Scientist: The target is the UPF0179 protein DRJ33_06715, from a Candidatus Verstraetearchaeota archaeon.

Target sequence: MTPMAKKVLTLIGVRQARVGYKFVFERLLPECKLCDLYQVCMESLEPGRVYVVIGVRDIFHSCPIHEKGVRVVEVQEAEVEATVKPQFAVEGGIITFNPIKCENANCPYASLCMPIGLRPGDKCKIVKVGERIKGSPCGLSLVRVLLQKV

Starting binder: GASEDDKALIGGEGELYRIVMEMKAQESEAEAADIYEERILKRFPKLSDPIAPALFIMVLRVIRAPEEEAKREFERGMERLREILRRLMQ

Here is the predicted structure of the unmutated complex.
């Protein structure tokens, strides 16, 4: 069995229910408790992760939070761009994510070394190996990769 | 008001349980949703506004529950659905 991102159902507003829509899930807001359906659907999502809509269902519900209603979608955690050391940059490989510590706070690659949506210890598949980063302010030799948490 | 589909859905509890457990057995919730659309929504296209979301809540709770809790979650959901139906019929 090949490690794959977990596909779950959730609800989003009808206007956002399209394949490719990405969002960062934050914790439920107090007004979300007014809708048991919305709360139950959102319980499967992990705060701080980035999700992408990979499928849209013809299942609609009214919801006091969303005046136009909500639509059932399939989501999974999105692929995340990051950096790794060259010895780990193998397409199809499984790595344990460790953010690259950088003392240069204004590094132009900071968002790749400490990307939104991943945490230390996450198991990730390297989906794609990209370009090498040369001349980074930290002096490290790094490779741009696309990671999928598994 | 209660619809005829509300009554038929709830009156067919045994078959509904088998469908939901088939959904639970799927490799993903996406595959479970295929069964939901084909075997529930097509059979019961006119579920009332309060029944439809309560049914979906029960289904999600059952398919996400540990195997040993699935029947209990189903029974809780059916109790809720029967309560809603009872109020709609008053």
């Amino acid at each position: 069995m090949t490690p794959m991102a977990k596909k779950v159902l959730t609800l989003i507003g009808v206007r956002q229910a399209r394949v490719g829509y990405k969002f960062v899930f934050e914790r439920l807001l107090p007004e979300c408790k007014l809708c048991d359906l919305y709360q139950v659907c959102m319980e499967s999502l992990e705060p701080g992760r980035v999700y992408v809509v990979i499928g849209v269902r013809d299942i609609f519900h009214s919801c006091p939070i969303h005046e136009k209603g909500v639509r059932v979608v399939e989501v999974q955690e999105a692929e995340v761009e990051a950096t790794v050391k060259p010895q780990f940059a193998v397409e199809g490989g499984i790595i344990t994510f460790n953010p690259i510590k950088c003392e240069n706070a204004n590094c132009p690659y900071a968002s790749l070394c400490m990307p939104i949506g991943l945490r230390p210890g996450d198991k990730c598949k390297i989906v794609k190996v990209g370009e090498r980063i040369k001349g980074s302010p930290c002096g490290l030799s790094l490779v741009r990769v696309l990671l999928q948490k598994v | 008001g209660a619809s005829e589909d509300d009554k038929a859905l709830i009156g067919g509890e045994g078959e509904l349980y088998r469908i939901v457990m088939e959904m639970k057995a799927q490799e993903s919730e996406a595959e479970a949703a295929d069964i939901y659309e084909e075997r529930i929504l097509k059979r019961f296209p006119k579920l009332s506004d309060p029944i439809a979301p309560a049914l979906f809540i029960m289904v999600l709770r059952v398919i996400r529950a540990p195997e040993e809790e699935a029947k209990r979650e189903f029974e809780r959901g059916m109790e809720r659905l029967r309560e809603i139906l009872r109020r709609l019929m008053q």

Colleague: Every structure and outcome here is a computed prediction, with nothing measured.

Scientist: The first trial changes the binder's glutamate 37 to arginine, isoleucine 57 to valine and leucine 60 to phenylalanine. What happens?

Colleague: On the target, Glu37 pairs with Arg57, Ile57 touches Asp36 and Leu37, and Leu60 rests on Val40 and Cys41. The modelled interface deteriorates sharply, leaving no reliable placement. Repulsion between arginines may contribute, but the changes can't be separated.

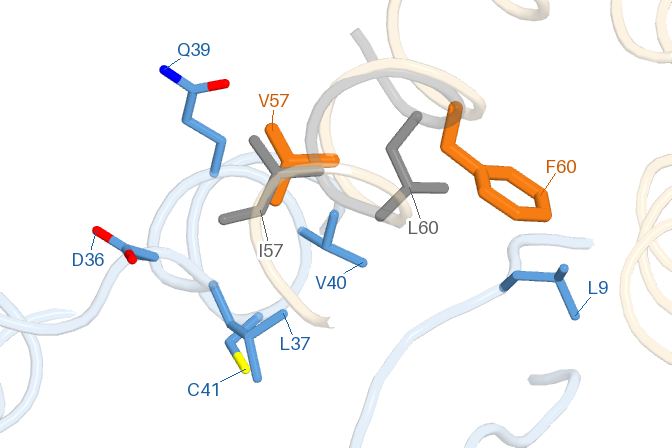
Isoleucine 57 to valine and leucine 60 to phenylalanine near target Leu37 and Val40, with old side chains gray, new ones orange and target residues blue. In every panel, a dashed line is a polar contact in that particular model; the description keeps to bonds found in a majority of the models.

Scientist: And leucine 60 to methionine alone, against the same target Val40 and Cys41?

Colleague: It underperforms in silico. Met60 touches target Leu9 and Val40 but leaves Cys41. Branched leucine probably fits this hydrophobic patch better than a flexible chain.

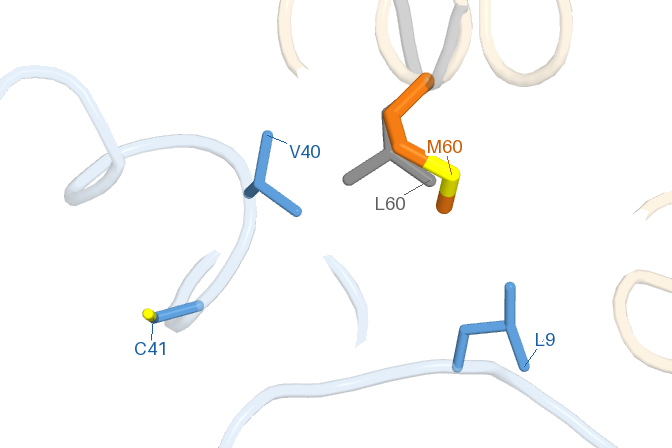
Leucine 60 to methionine beside target Leu9, Val40 and Cys41.

Scientist: What about glutamate 29 to aspartate, phenylalanine 56 to methionine and leucine 60 to alanine?

Colleague: Besides Leu60's contacts, Glu29 hydrogen-bonds to the target's Leu9 backbone, and Phe56 meets its Leu37, Cys41 and Val72. The predicted loss is large, with no dependable pose. Reduced hydrophobic bulk on helix 4 is one possible cause.

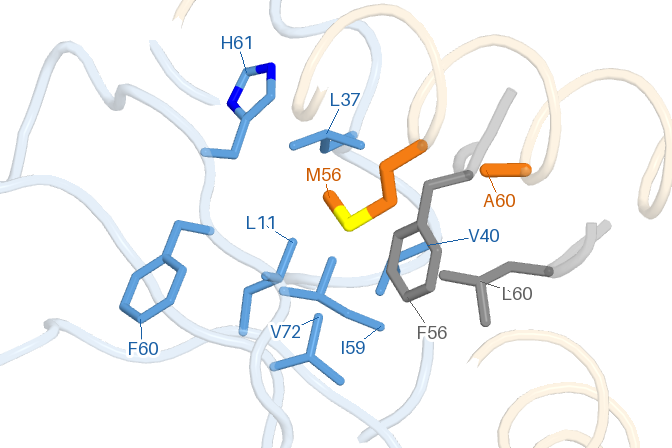
Phenylalanine 56 to methionine and leucine 60 to alanine near target Leu37, Val40 and Val72.

Scientist: Arg64, on helix 4, hydrogen-bonds to the target backbone at Leu9 and Val40. How does arginine 64 to valine fare?

Colleague: It is expected to reduce affinity greatly, and the binder's position becomes uncertain. Valine's side chain cannot donate those bonds, which likely anchor the helix.

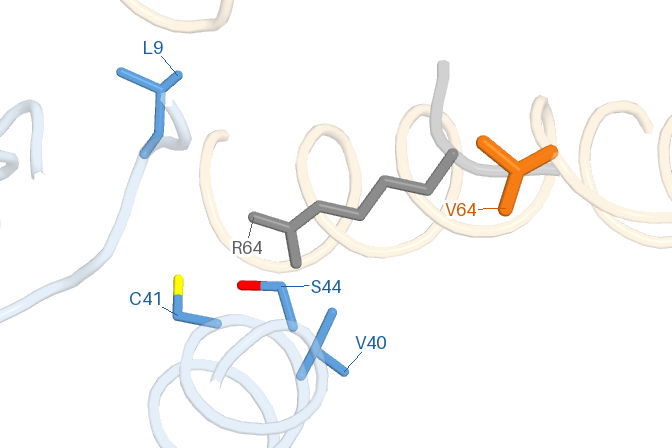
Arginine 64 to valine, overlaid on the earlier pose, near target Leu9 and Val40.

Scientist: Next, aspartate 49 to lysine with isoleucine 57 to alanine?

Colleague: Asp49 has no stable target contact, while Ile57 lies against target Asp36 and Leu37. The pair outperforms in silico and becomes the baseline. Lys49 stays clear, Ala57 only grazes the target, and the binder's Arg80 gains a salt bridge to target Asp36. The smaller residue may let the helices resettle, though either change could be responsible.

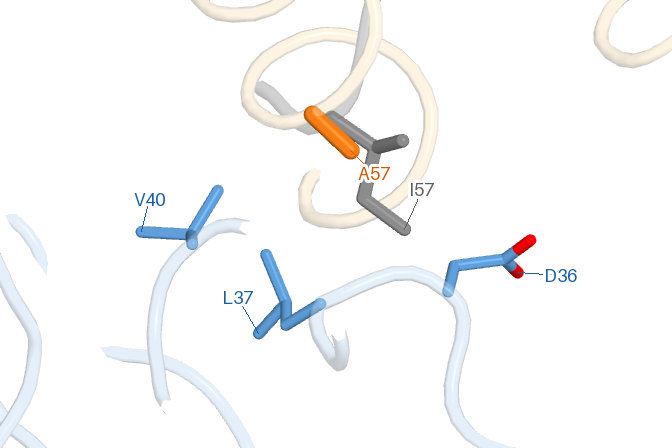
Isoleucine 57 to alanine beside target Asp36, Leu37 and Val40.

Scientist: Pro53, on helix 4, touches target Leu37 and His61. What does proline 53 to tyrosine do?

Colleague: It is predicted to be strongly deleterious. Tyr53 leaves Leu37 and lies against target Phe60, His61 and Ser62. The ring may be too bulky for the original niche.

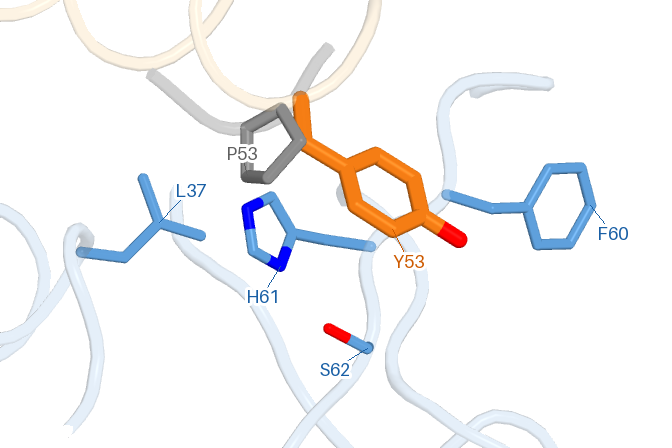
Proline 53 to tyrosine near target Leu37, Phe60, His61 and Ser62.

Scientist: And glutamate 37 to aspartate with leucine 60 to serine?

Colleague: Glu37 contacts target Arg57 and Ile59, and Leu60 covers target Val40. A large predicted loss follows. Asp37 keeps the salt bridge but loses Ile59, and Ser60 hardly reaches Val40, suggesting that charge pairing cannot make up for lost packing.

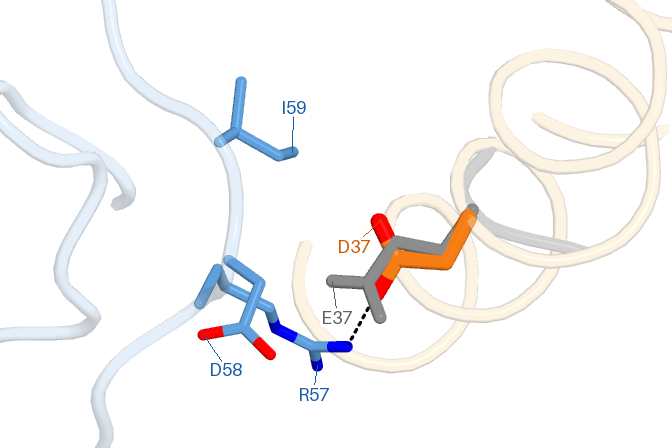
Glutamate 37 to aspartate beside target Arg57 and Ile59.

Scientist: Suppose we combine glutamate 37 to leucine, alanine 54 to glutamate and phenylalanine 56 to leucine?

Colleague: On the target, Glu37 pairs with Arg57, Ala54 brushes Asp36 and Phe56 touches Val72. The design underperforms badly in silico, without a trustworthy pose. The missing salt bridge, an acid near Asp36 and the lost ring could each matter.

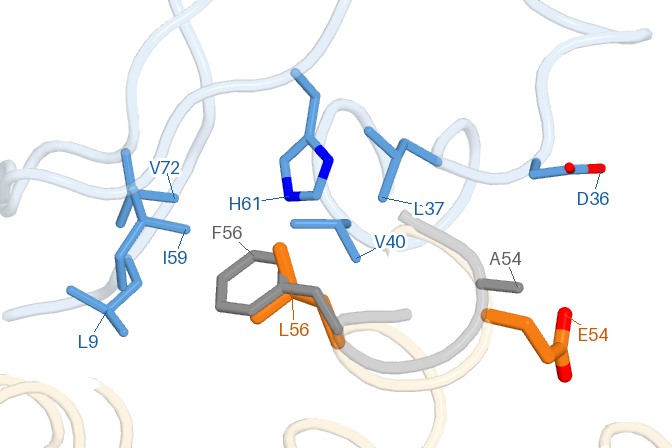
Alanine 54 to glutamate and phenylalanine 56 to leucine near target Asp36 and Val72.

Scientist: Pro66 sits in a binder loop without lasting target contact. What about proline 66 to serine?

Colleague: The modelled interface improves, making this the baseline. Ser66 makes no lasting contact either, so the contacts don't explain the gain.

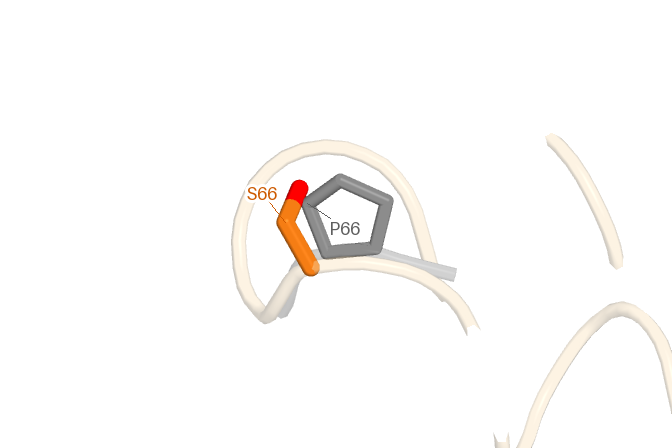
Proline 66 to serine, with no target residue close enough to draw.

Scientist: Now glutamate 29 to aspartate, glutamate 37 to glutamine and alanine 52 to threonine?

Colleague: Glu29 binds target Leu9, Glu37 contacts target Arg57 and Ile59, and Ala52 skims target His61. Together, the changes are expected to reduce affinity substantially. Asp29 and Thr52 preserve their contacts, while uncharged Gln37 keeps only Ile59. The broken salt bridge is the likeliest cause, though it isn't isolated.

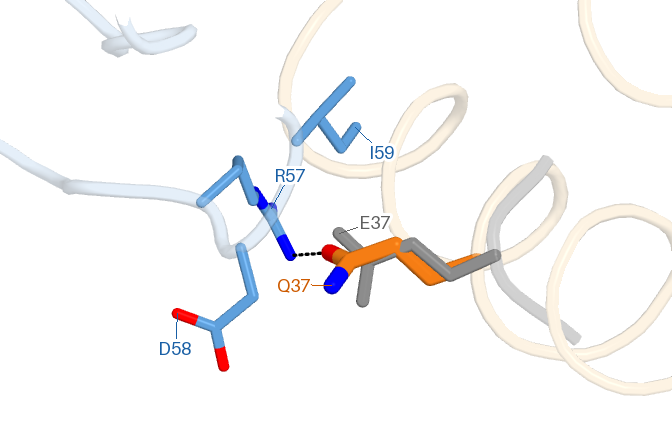
Glutamate 37 to glutamine beside target Arg57 and Ile59.

Scientist: How about glutamate 29 to tryptophan, alanine 30 to aspartate and alanine 54 to histidine?

Colleague: On the target, Glu29 meets Leu9, Ala30 meets Arg57 and Glu74, and Ala54 now rests on Asp36. The modelled interface deteriorates severely, and no convincing pose emerges. Crowding, or repulsion between Asp30 and target Glu74, might be involved.

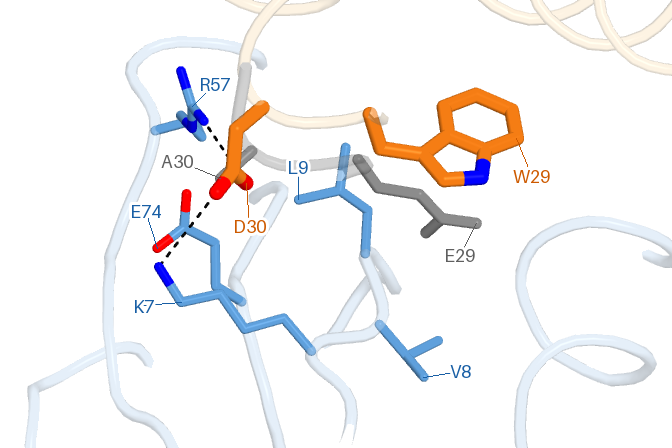
Glutamate 29 to tryptophan and alanine 30 to aspartate near target Leu9, Arg57 and Glu74.

Scientist: Arg61, on helix 4, leans on target Gln39. What does arginine 61 to methionine give?

Colleague: That is predicted to be neutral, so the baseline stands. Met61 keeps the contact, suggesting that the charge is dispensable.

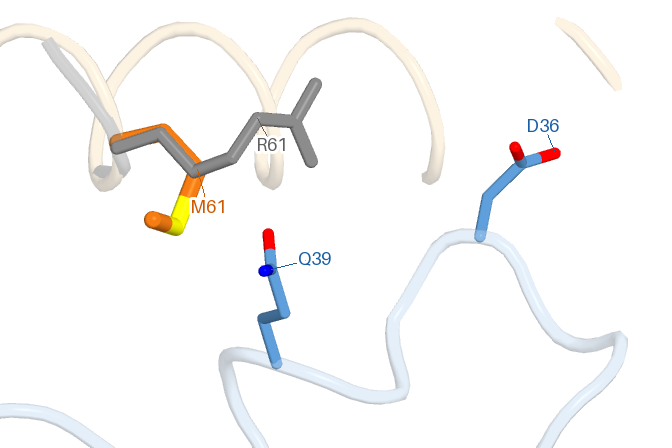
Arginine 61 to methionine near target Asp36 and Gln39.

Scientist: Arg64 now hydrogen-bonds to the target's Leu9 backbone and Ser44. What about arginine 64 to lysine?

Colleague: The predicted loss is large. Lys64 loses both bonds and scarcely reaches Ser44. Taken with the valine trial, this suggests that the site needs arginine's reach and branched hydrogen-bond donors, beyond positive charge.

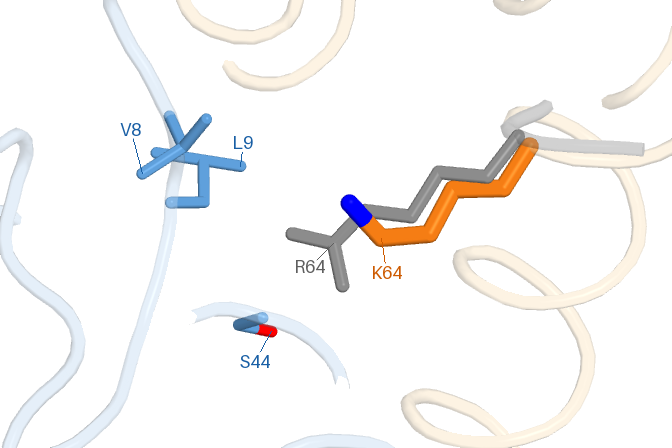
Arginine 64 to lysine near target Leu9 and Ser44.

Scientist: And leucine 60 to glycine, where the side chain covers target Val40?

Colleague: It is predicted to be highly deleterious. Gly60 makes only faint contact, and the binder's Arg64 loses its bond to target Ser44. Glycine probably leaves a gap and may loosen the helix.

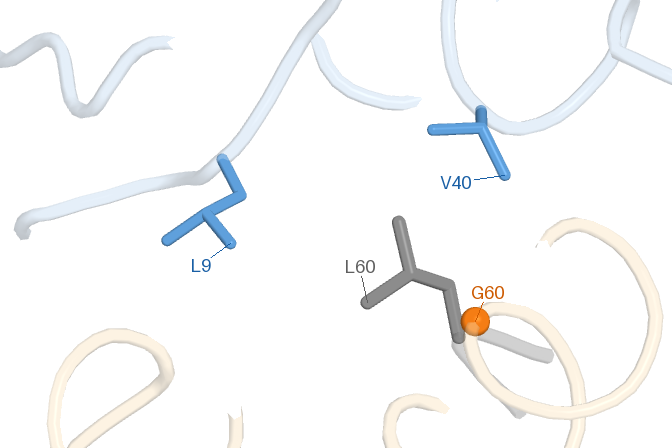
Leucine 60 to glycine near target Leu9 and Val40.

Scientist: Ile84, on helix 5, just brushes target Asp36. How does isoleucine 84 to arginine do?

Colleague: It underperforms in silico. Arg84 forms a salt bridge with Asp36, but the binder's Ala54 loses contact with that residue, and Arg64 loses target Ser44. The new pairing may pull the binder out of position.

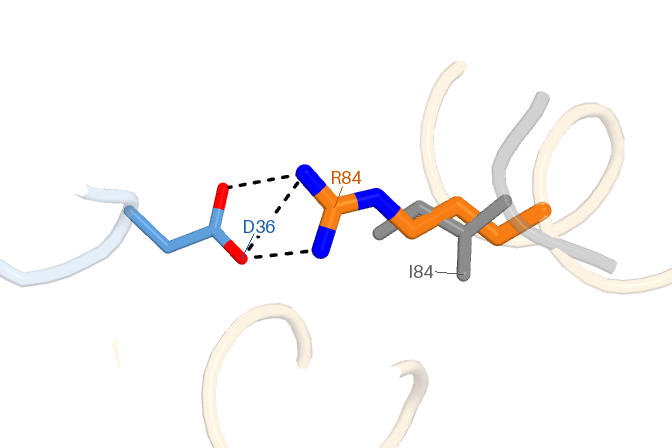
Isoleucine 84 to arginine beside target Asp36.

Scientist: Ala30, on helix 3, touches target Glu74 and bonds through its backbone to target Arg57. What about alanine 30 to leucine?

Colleague: This is expected to enhance affinity and becomes the baseline. Leu30 retains both contacts and adds target Lys7, while the binder's Phe56 gains target Leu11. Leucine likely packs against the nonpolar stems of the lysine and glutamate.

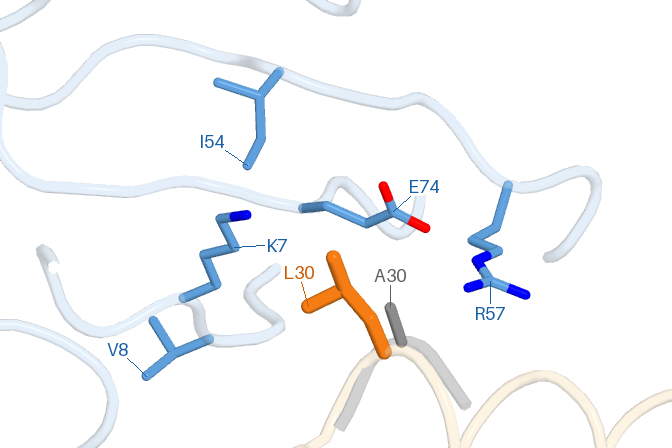
Alanine 30 to leucine near target Lys7, Arg57 and Glu74.

Scientist: Then alanine 33 to valine with isoleucine 84 to tyrosine?

Colleague: Ala33 sits against target Leu9 and Arg57, and Ile84 grazes target Asp36. The modelled interface is about as good as before, and the baseline stays. Val33 keeps its contacts and Tyr84 hydrogen-bonds to Asp36, but lost packing on target Val8 and Leu11 may offset that.

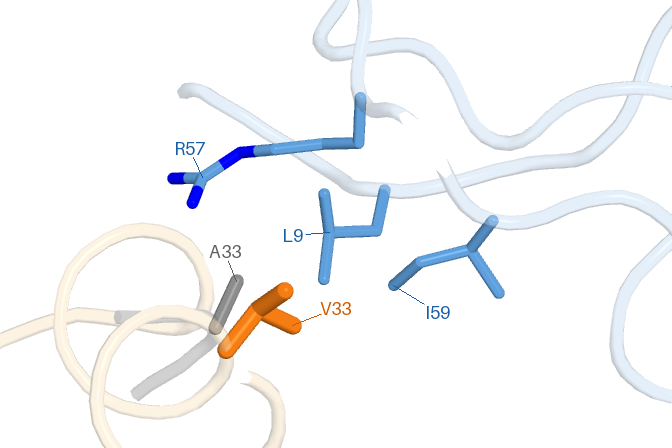
Alanine 33 to valine near target Leu9, Arg57 and Ile59.

Scientist: What about the binder's lysine 7 to leucine, proline 53 to alanine and arginine 76 to lysine?

Colleague: Of these, only Pro53 steadily touches the target, at Leu37 and His61. The combination brings a predicted gain and is kept. Ala53 retains Leu37, the other two stay clear, and Phe56 picks up target Val40 and His61. Alanine may make room for that ring, but no single change can be credited.

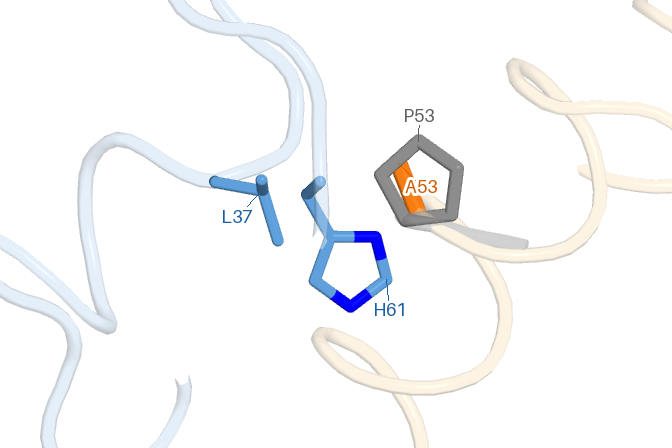
Proline 53 to alanine beside target Leu37 and His61.

Scientist: Which design is best overall?

Colleague: That last one, which carries Leu7, Leu30, Lys49, Ala53, Ala57, Ser66 and Lys76. It far outperforms the start in silico, with a confidently modelled interface.

Final binder: GASEDDLALIGGEGELYRIVMEMKAQESELEAADIYEERILKRFPKLSKPIAAALFAMVLRVIRASEEEAKREFEKGMERLREILRRLMQ

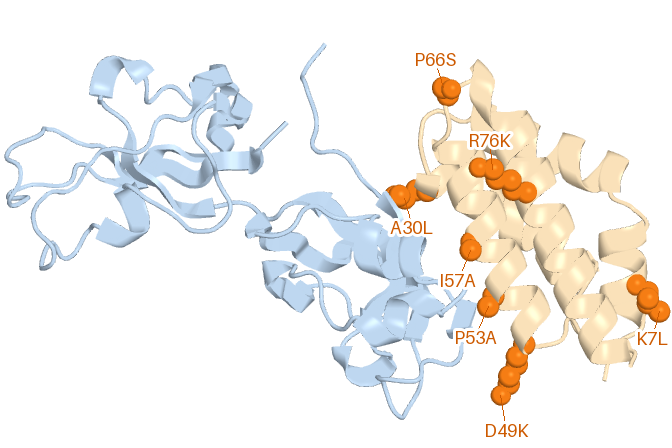
The final complex, with the target pale blue, the binder pale orange and changed side chains as orange spheres.

Scientist: So what does this target want from a binder?

Colleague: On helix 4, the predictions favor Arg64 bonding to the target's Leu9 backbone and Ser44, and Leu60 covering its Val40. They also favor small residues at 53, 54 and 57 and an aromatic Phe56, though that evidence comes mostly from combined changes.

On helix 3, they favor Leu30 against target Lys7 and Glu74, with Glu37 pairing with target Arg57. Glu29 at target Leu9, Asp34 at target Arg57 and helix 5's Arg80 at target Asp36 add polar contacts, although none is tested alone.

They argue against replacing Arg64 or Leu60 even with similar residues, removing the charge at 37, or putting a bulky ring at 53 or an arginine at 84.